# Side-chain substitutions in a minibinder for a universal stress family protein

The target was a universal stress family protein from Acidithiobacillus.

Target sequence: MFQKILVAYDGSPSSEVALGQGAELARLGRSELHLFGVIVSTGGMAIGQAAGAEDVLGREGNAIRSSLDAVAGTLHAEGLRVVTQTAEGSPAEEIARYALQTGADLLVIGHIPHFSLGHWLQGSVAKALLRELPCSILVAKER

Starting minibinder sequence: EEPIQIIEVGDDEIKIIVNPELIKKSGKKISKEDFEFLIEFLKKEYPDKKIKINVKDLEKYLD

The predicted pose of the binder on its target:
Amino acid sequence: MFQKILVAYDGSPSSEVALGQGAELARLGRSELHLFGVIVSTGGMAIGQAAGAEDVLGREGNAIRSSLDAVAGTLHAEGLRVVTQTAEGSPAEEIARYALQTGADLLVIGHIPHFSLGHWLQGSVAKALLRELPCSILVAKER
Amino acid sequence: EEPIQIIEVGDDEIKIIVNPELIKKSGKKISKEDFEFLIEFLKKEYPDKKIKINVKDLEKYLD
């Protein structure tokens, strides 16, 4: 059975599917589950719409943490080993970095808006990091 | 270099893309138990989708 499952979560509908499927896979396989929340930062702000940018990122981060804590609480009550973590940055880089740090053997992600698996794997940083960790990737989708 | 295995759920099909080059270079195979577990999970989650695998000799890449 997979020893360590990593779910990447950003609050999107597809990442909610990934979260549910990652949790169910961990429940069935009795795997250690890592719930990794990515707070997306664009590296810049649109001029004239900068007001509340830090507040928006803070609210997004809190919402992600709240969602992960709720799922972790449910799974802890079922006797699963669950770790939650968040990071702010580029999803491609942060997910790959965390997967390497944890030694995950299955990564579960959803479709990211305006971002495909092909784009993620073409990113030189993510590609270099995943080269050192031969894991399987599940890209989940709503029914 | 790419992941050892990618399972991408699409609208009509589930694509399973095995990376023979990485398996050969790393010496790490896909666990047969893990693969079968994942396939059975996917069949239950997506009973109406067709599973499509990029290699014909899949058993060569399972341990």

All structures and effects described here were predicted by a structural model, and none was verified by measurement.

## The second helix and the target's N-terminus

The first candidate carried D34P, in the binder's second helix. Asp34 had rested against the target's Met1 and Phe2 and hydrogen-bonded to their backbone. The substitution was predicted to impair binding, so the starting sequence remained the working design. Pro34 still touched both residues but made no hydrogen bonds, and contacts elsewhere were rearranged, with the binder's Pro3 leaving the target's Leu121 and Ile137. Proline lacks a polar side chain and can strain a helix, and either property may have contributed.

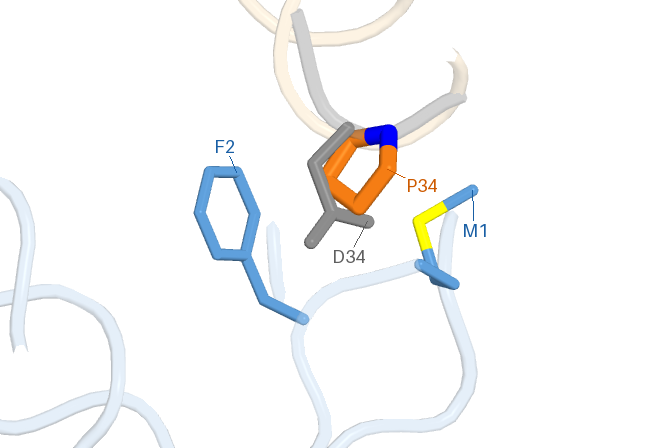
D34P beside the target's Met1 and Phe2, with the old side chain in gray, the new one in orange and target residues in blue. Only one of the repeated predictions is pictured each time, with dashes for its possible hydrogen bonds; some don't hold up in repeat predictions, and the text doesn't count them.

Next came E1D/L38Y. The binder's terminal Glu1 had only grazed the target's Lys127 and Arg131, while Leu38, in the second helix, lay against the target's Phe2 and Leu25. This candidate scored below the working design and was set aside. Asp1 had no lasting contact. Tyr38 kept leucine's partners and added a hydrogen bond to the Phe2 backbone, but the binder's Asp34 lost its hold on Phe2, and its Gln5 lost a hydrogen bond to the target's Ser136. The larger ring may have displaced Asp34, although neither substitution was tested alone.

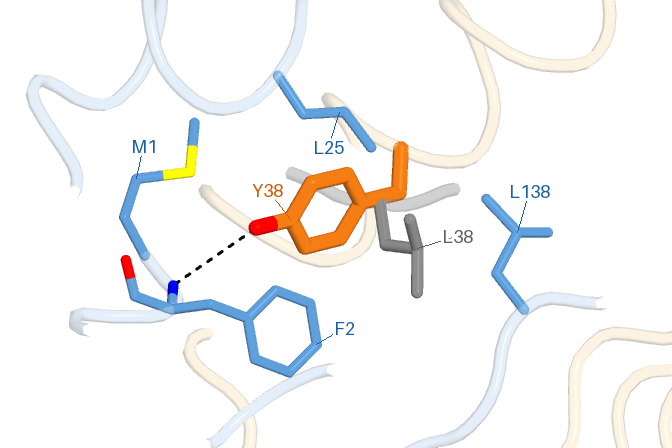
L38Y with the target's Met1, Phe2, Leu25 and Leu138.

D34L/F41L changed two positions on the same helix. Asp34 had bonded to the target's N-terminal backbone, and Phe41 had covered Gln21, Glu24 and Leu25 on a target helix. The pair was predicted to diminish binding greatly and was dropped. The binder could not be placed reliably, leaving no new contacts to interpret. Losing a polar anchor and a broad aromatic surface together plausibly loosened the helix's grip.

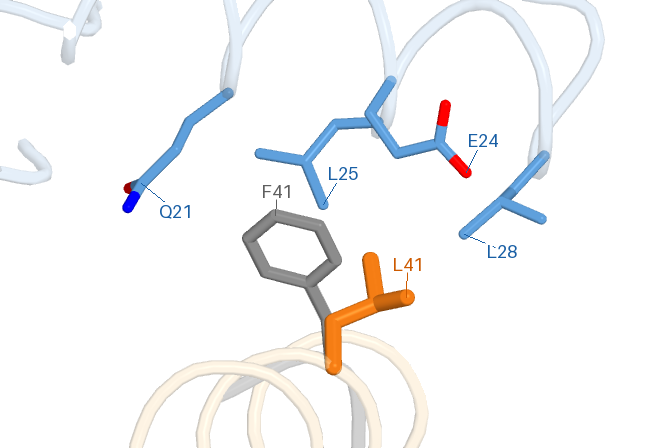
F41L, laid onto the working design's pose, near the target's Gln21, Glu24, Leu25 and Leu28.

## The strand pairing and the helices around it

I4Y altered the loop leading into the binder's first strand, which paired with a strand of the target. Ile4 had touched the target's Pro134 and Cys135 and shared a backbone hydrogen bond with Cys135. The candidate was predicted to bind much more tightly and became the working design. Tyr4 touched the same residues, now without the backbone bond, so the contacts did not explain the gain. One possibility is that a flat aromatic ring suited the surface of Pro134 better than a branched aliphatic side chain did.

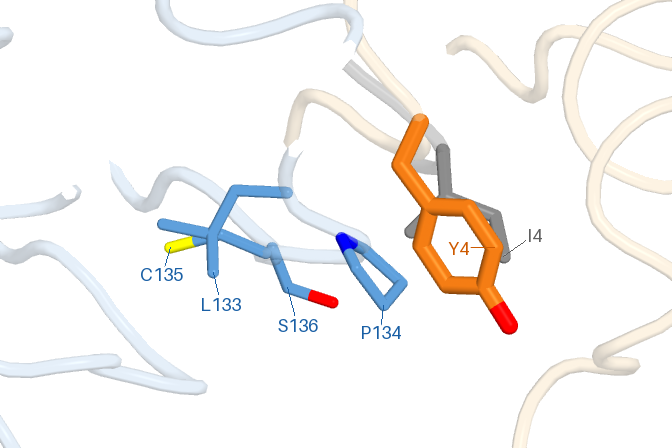
I4Y alongside the target's Leu133, Pro134, Cys135 and Ser136.

One residue along, Q5T replaced a first-strand glutamine that had leaned on the target's Ser136, hydrogen-bonded to it and paired through its backbone with the target's Ile137. The result was a far poorer predicted binder, and Gln5 stayed. Thr5 preserved the backbone pairing but lost Ser136, while the binder's Ile30 gained contact with the target's Phe2. Threonine generally suits strands, yet here it was probably too short to reach glutamine's partner.

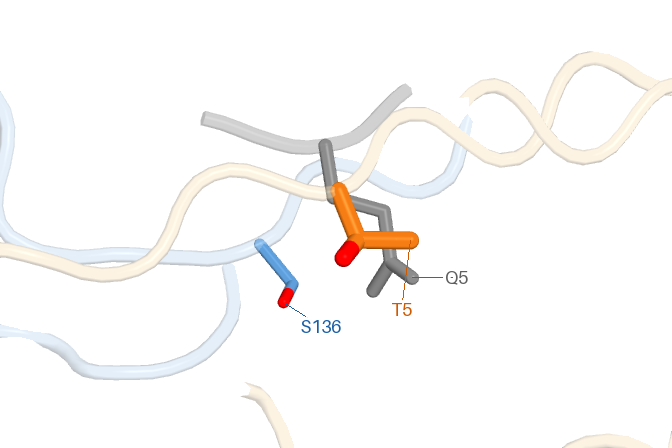
Q5T next to the target's Ser136.

D34W put a large aromatic residue in place of the second-helix aspartate that bonded to the target's Met1 and Phe2. It was predicted to diminish binding and was not kept. Trp34 touched only Phe2, without hydrogen bonds. The binder's Phe37 and Leu38 both lost contact with Phe2, and Leu38 also left the target's Leu25. As with proline, the missing hydrogen bonds were a likely cost, and the added bulk may have disturbed its neighbors.

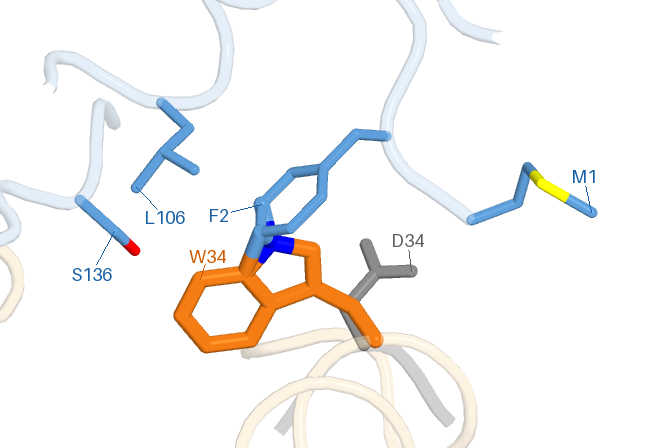
D34W among the target's Met1, Phe2, Leu106 and Ser136.

In I7D/D34V, another replacement of that aspartate accompanied a change in the first strand. Ile7 had made backbone hydrogen bonds with the target's Ile137 and Val139, with its side chain against the intervening Leu138. The candidate scored far below the working design and was discarded. No dependable binding arrangement emerged. A charge beside Leu138 would be costly to bury, and valine could not reproduce the bonds of Asp34, but the two effects could not be separated.

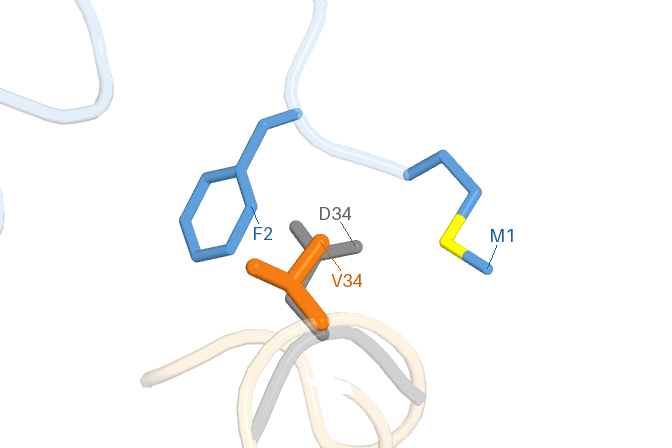
D34V, superimposed on the working design's pose, with the target's Met1 and Phe2.

Y4V exchanged the loop tyrosine, which lay over the target's Pro134 and Cys135, for a small branched residue. This was predicted to impair binding severely, so Tyr4 was retained. Val4 reached Pro134 but no longer Cys135. Together with the isoleucine comparison, this suggested that hydrophobicity alone was insufficient here, and that the size or shape of tyrosine mattered.

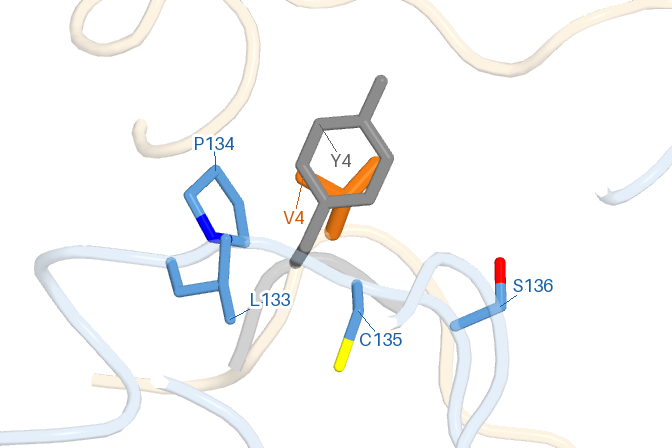
Y4V with the target's Leu133, Pro134, Cys135 and Ser136.

K25A removed a lysine from the binder's first helix, where it had sat near the like charge of the target's Arg131. Predicted binding was essentially unchanged, and the working design kept its lysine. Ala25 made no persistent contact with the target. Any repulsion had probably been weak, as is common when flexible charged side chains can move apart in water.

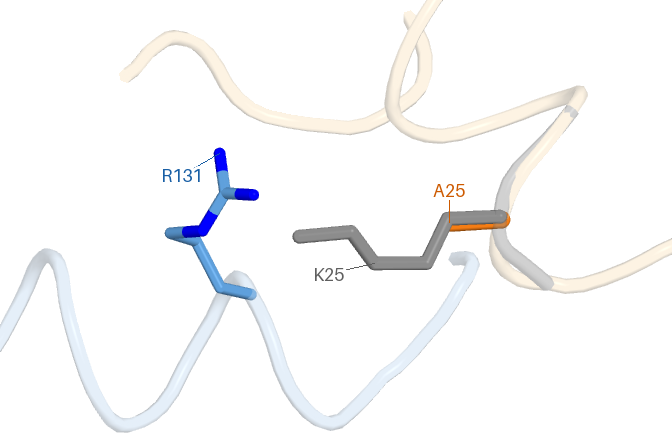
K25A near the target's Arg131.

Y4E/I7P changed both the loop residue touching the target's Pro134 and Cys135 and the strand residue paired with the target's Ile137 and Val139. The candidate was predicted to bind far more weakly and was rejected. Its position on the target was uncertain. Proline has no backbone amide hydrogen to donate, so it may have broken the strand pairing, while glutamate removed the ring favored at position 4. Either could have accounted for the loss.

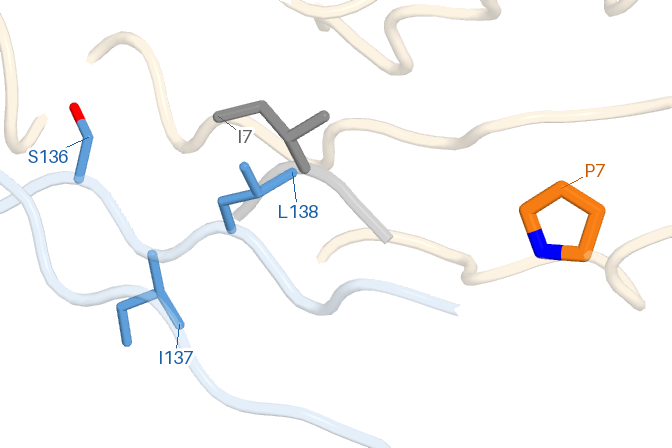
I7P, overlaid on the working design's pose, beside the target's Ser136, Ile137 and Leu138.

L42K introduced a charge into the second helix, where Leu42 had met the target's Leu138. It scored well below the working design, a large drop that left leucine in place. Lys42 still touched Leu138 and formed hydrogen bonds to the target's Gln21 and Val139 backbone. However, the binder shifted: its Gln5 left the target's Ser136, and its Val9 lost backbone pairing with Val139. Accommodating the charged group apparently cost more along the strand than the new bonds returned.

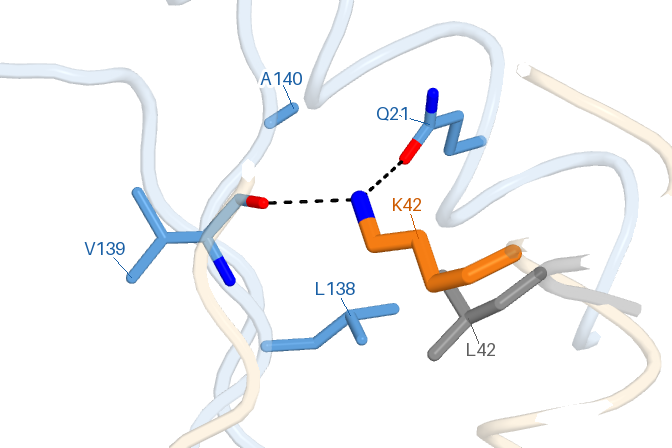
L42K among the target's Gln21, Leu138, Val139 and Ala140.

## Along the first strand and the second helix

I6A/E45K combined substitutions on opposite parts of the interface. Ile6, in the first strand, had brushed the target's Leu117, Leu121 and Ile137. Glu45, at the end of the second helix, had formed a salt bridge and a backbone hydrogen bond with the target's Arg143. The pair was predicted to improve binding, and both joined Tyr4 in the working design.

Ala6 settled against Ile137, and Lys45 formed a salt bridge with the target's Glu24. The target's Leu117 also gained a contact from the binder's Pro3 and a hydrogen bond to its backbone from the binder's Glu8. The smaller alanine may have let the strand sit closer, and the new charge pair may have been better placed, but neither substitution could be credited alone.

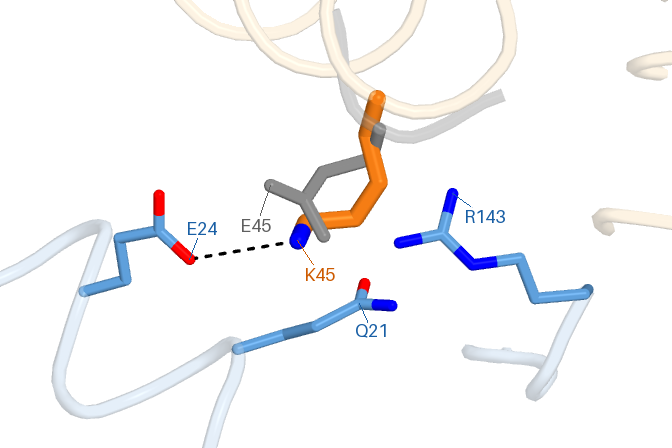
E45K with the target's Gln21, Glu24 and Arg143.

E8L/E33R replaced two binder glutamates. Glu8, in the first strand, had touched the target's Leu117 and Val139 and bonded to the Leu117 backbone, whereas Glu33, in the second helix, had scarcely reached the target's Met1. This candidate was a much poorer predicted binder and was not adopted. Arg33 remained just as marginal, and Leu8 touched only Val139. The binder's Pro3 lost the target's Leu117 and Leu121, and its Ala6 lost the target's Ile137. These losses pointed toward position 8, whose hydrogen bond may have steadied the region.

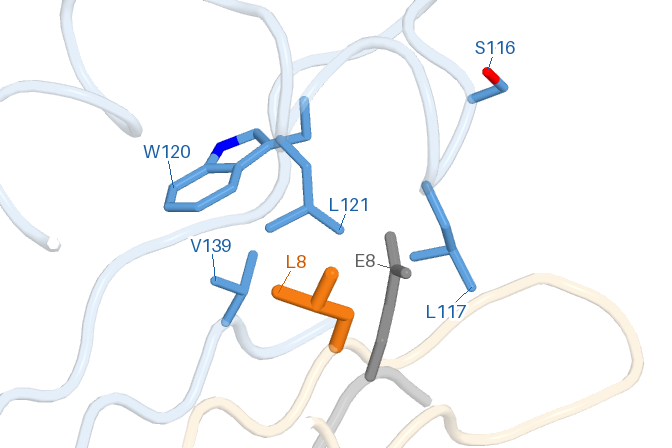
E8L beside the target's Ser116, Leu117, Trp120, Leu121 and Val139.

Y4I/K44R restored the original isoleucine where Tyr4 now rested on the target's Pro134, and changed a second-helix lysine that had no stable target contact. Binding was predicted to diminish sharply, and the working design stood. The model gave no trustworthy placement for this binder. Since lysine to arginine is a conservative exchange, and earlier candidates had favored tyrosine, loss of the ring was the likelier cause.

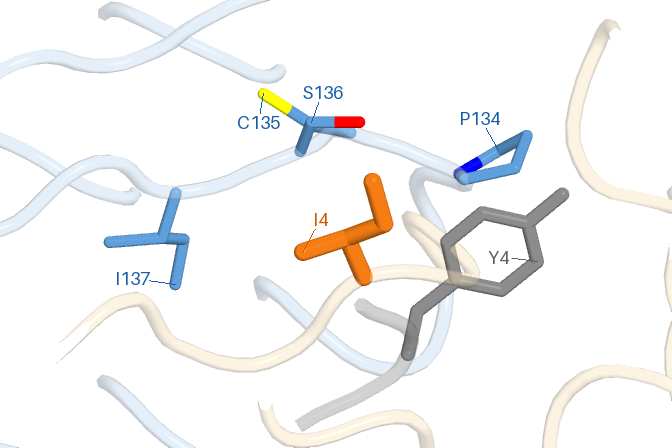
Y4I, laid onto the working design's pose, near the target's Pro134, Cys135, Ser136 and Ile137.

Q5K placed a long, charged residue at the strand position that had hydrogen-bonded to the target's Ser136 and paired with its Ile137. The candidate was predicted to bind much more weakly, so glutamine remained. Lys5 kept the backbone pairing and touched the target's Cys135 and Ser136, but its side-chain bond went to the backbone of the target's Pro134. The binder's Ala6 lost Ile137, and its Glu8 lost the bond to the target's Leu117. Both threonine and lysine thus gave up the Ser136 hydrogen bond, suggesting that this position needed glutamine's amide as well as its reach.

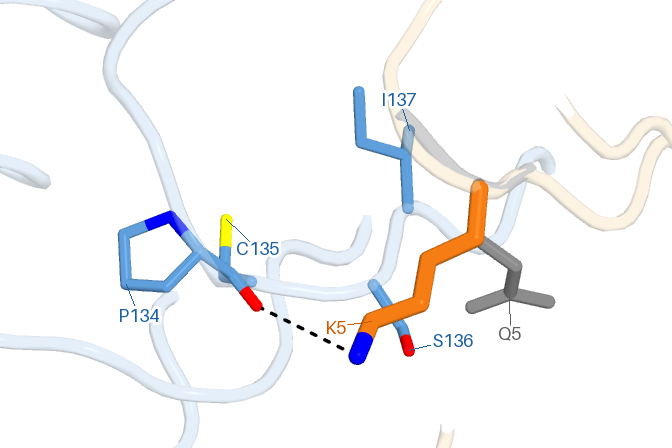
Q5K with the target's Pro134, Cys135, Ser136 and Ile137.

Both substitutions in F37D/K45A fell on the second helix. Phe37 had nestled among the target's Met1, Phe2, Leu25 and Leu28, and Lys45 had paired with the target's Glu24. The candidate scored far below the working design and was left behind. No reliable complex was obtained. Aspartate was probably a poor match for that hydrophobic patch, although removal of the salt bridge may also have mattered.

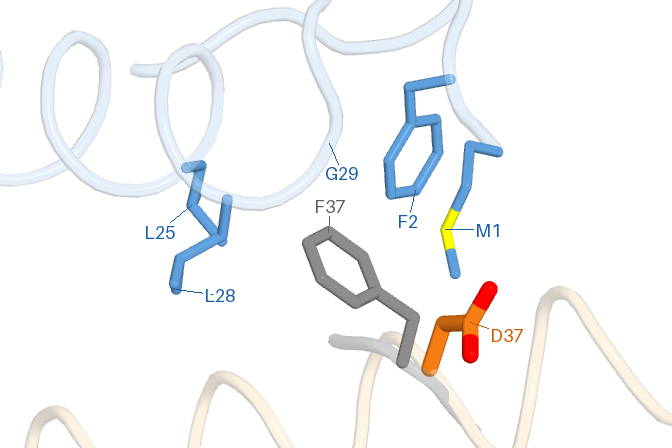
F37D, superimposed on the working design's pose, among the target's Met1, Phe2, Leu25, Leu28 and Gly29.

E2P/E8L altered Glu2, a binder loop residue without a regular target partner, together with Glu8, which had contacted the target's Leu117 and Val139. The combination was predicted to impair binding greatly and was not carried forward. Pro2 likewise found no partner. Leu8 touched the target's Leu117, Leu121 and Val139, and the binder's Glu33 gained a bond to the target's Met1 backbone. Yet the hydrogen bond to Leu117 was gone, and the binder's Pro3 and Ala6 lost the same contacts as in E8L/E33R. Although never isolated, E8L was the probable common cause.

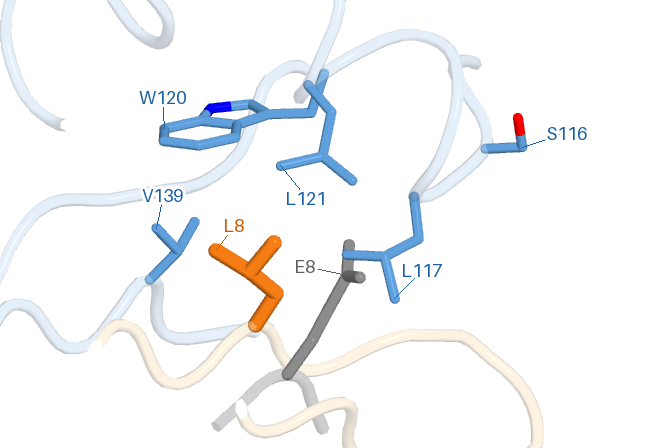
E8L with the target's Ser116, Leu117, Trp120, Leu121 and Val139.

## The interface as a whole

The best design carried I4Y/I6A/E45K. It was a far better predicted binder than the starting design, and its interface was modelled with confidence.

Final sequence: EEPYQAIEVGDDEIKIIVNPELIKKSGKKISKEDFEFLIEFLKKKYPDKKIKINVKDLEKYLD

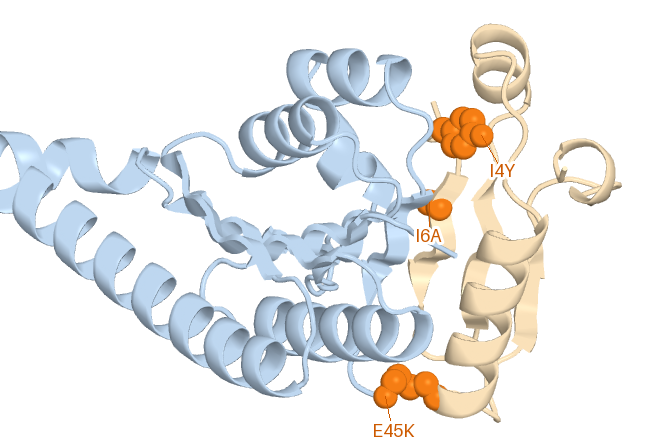
The whole final complex, with the target in pale blue, the binder in pale orange and side chains that differ from the start as orange spheres.

The predictions favored a binder that extended the target's sheet, pairing the backbones of its Gln5, Ile7 and Val9 with the target's Ile137 and Val139. Along this stretch they preferred tyrosine at position 4 against the target's Pro134, and glutamine at 5 for the target's Ser136. Less directly, paired substitutions supported a small residue at 6, a hydrophobic one at 7 and glutamate at 8, bonded to the target's Leu117 backbone.

On the binder's second helix, the favored arrangement used Asp34 to hold the target's N-terminal backbone. A hydrophobic face of Phe37, Leu38, Phe41 and Leu42 covered the target's Phe2, Leu25, Leu28 and Leu138, and the binder's Lys45 met the target's Glu24. The binder's Asp11 and Tyr46 also engaged the target's Lys141, but were never varied.

The predictions disfavored aliphatic replacements at position 4, nonpolar replacements at 34, and candidates with proline in the paired strand or charges at the hydrophobic positions 7, 37 and 42. They also argued against adding a side-chain contact at the expense of the hydrogen bonds that already held the strand and helix against the target.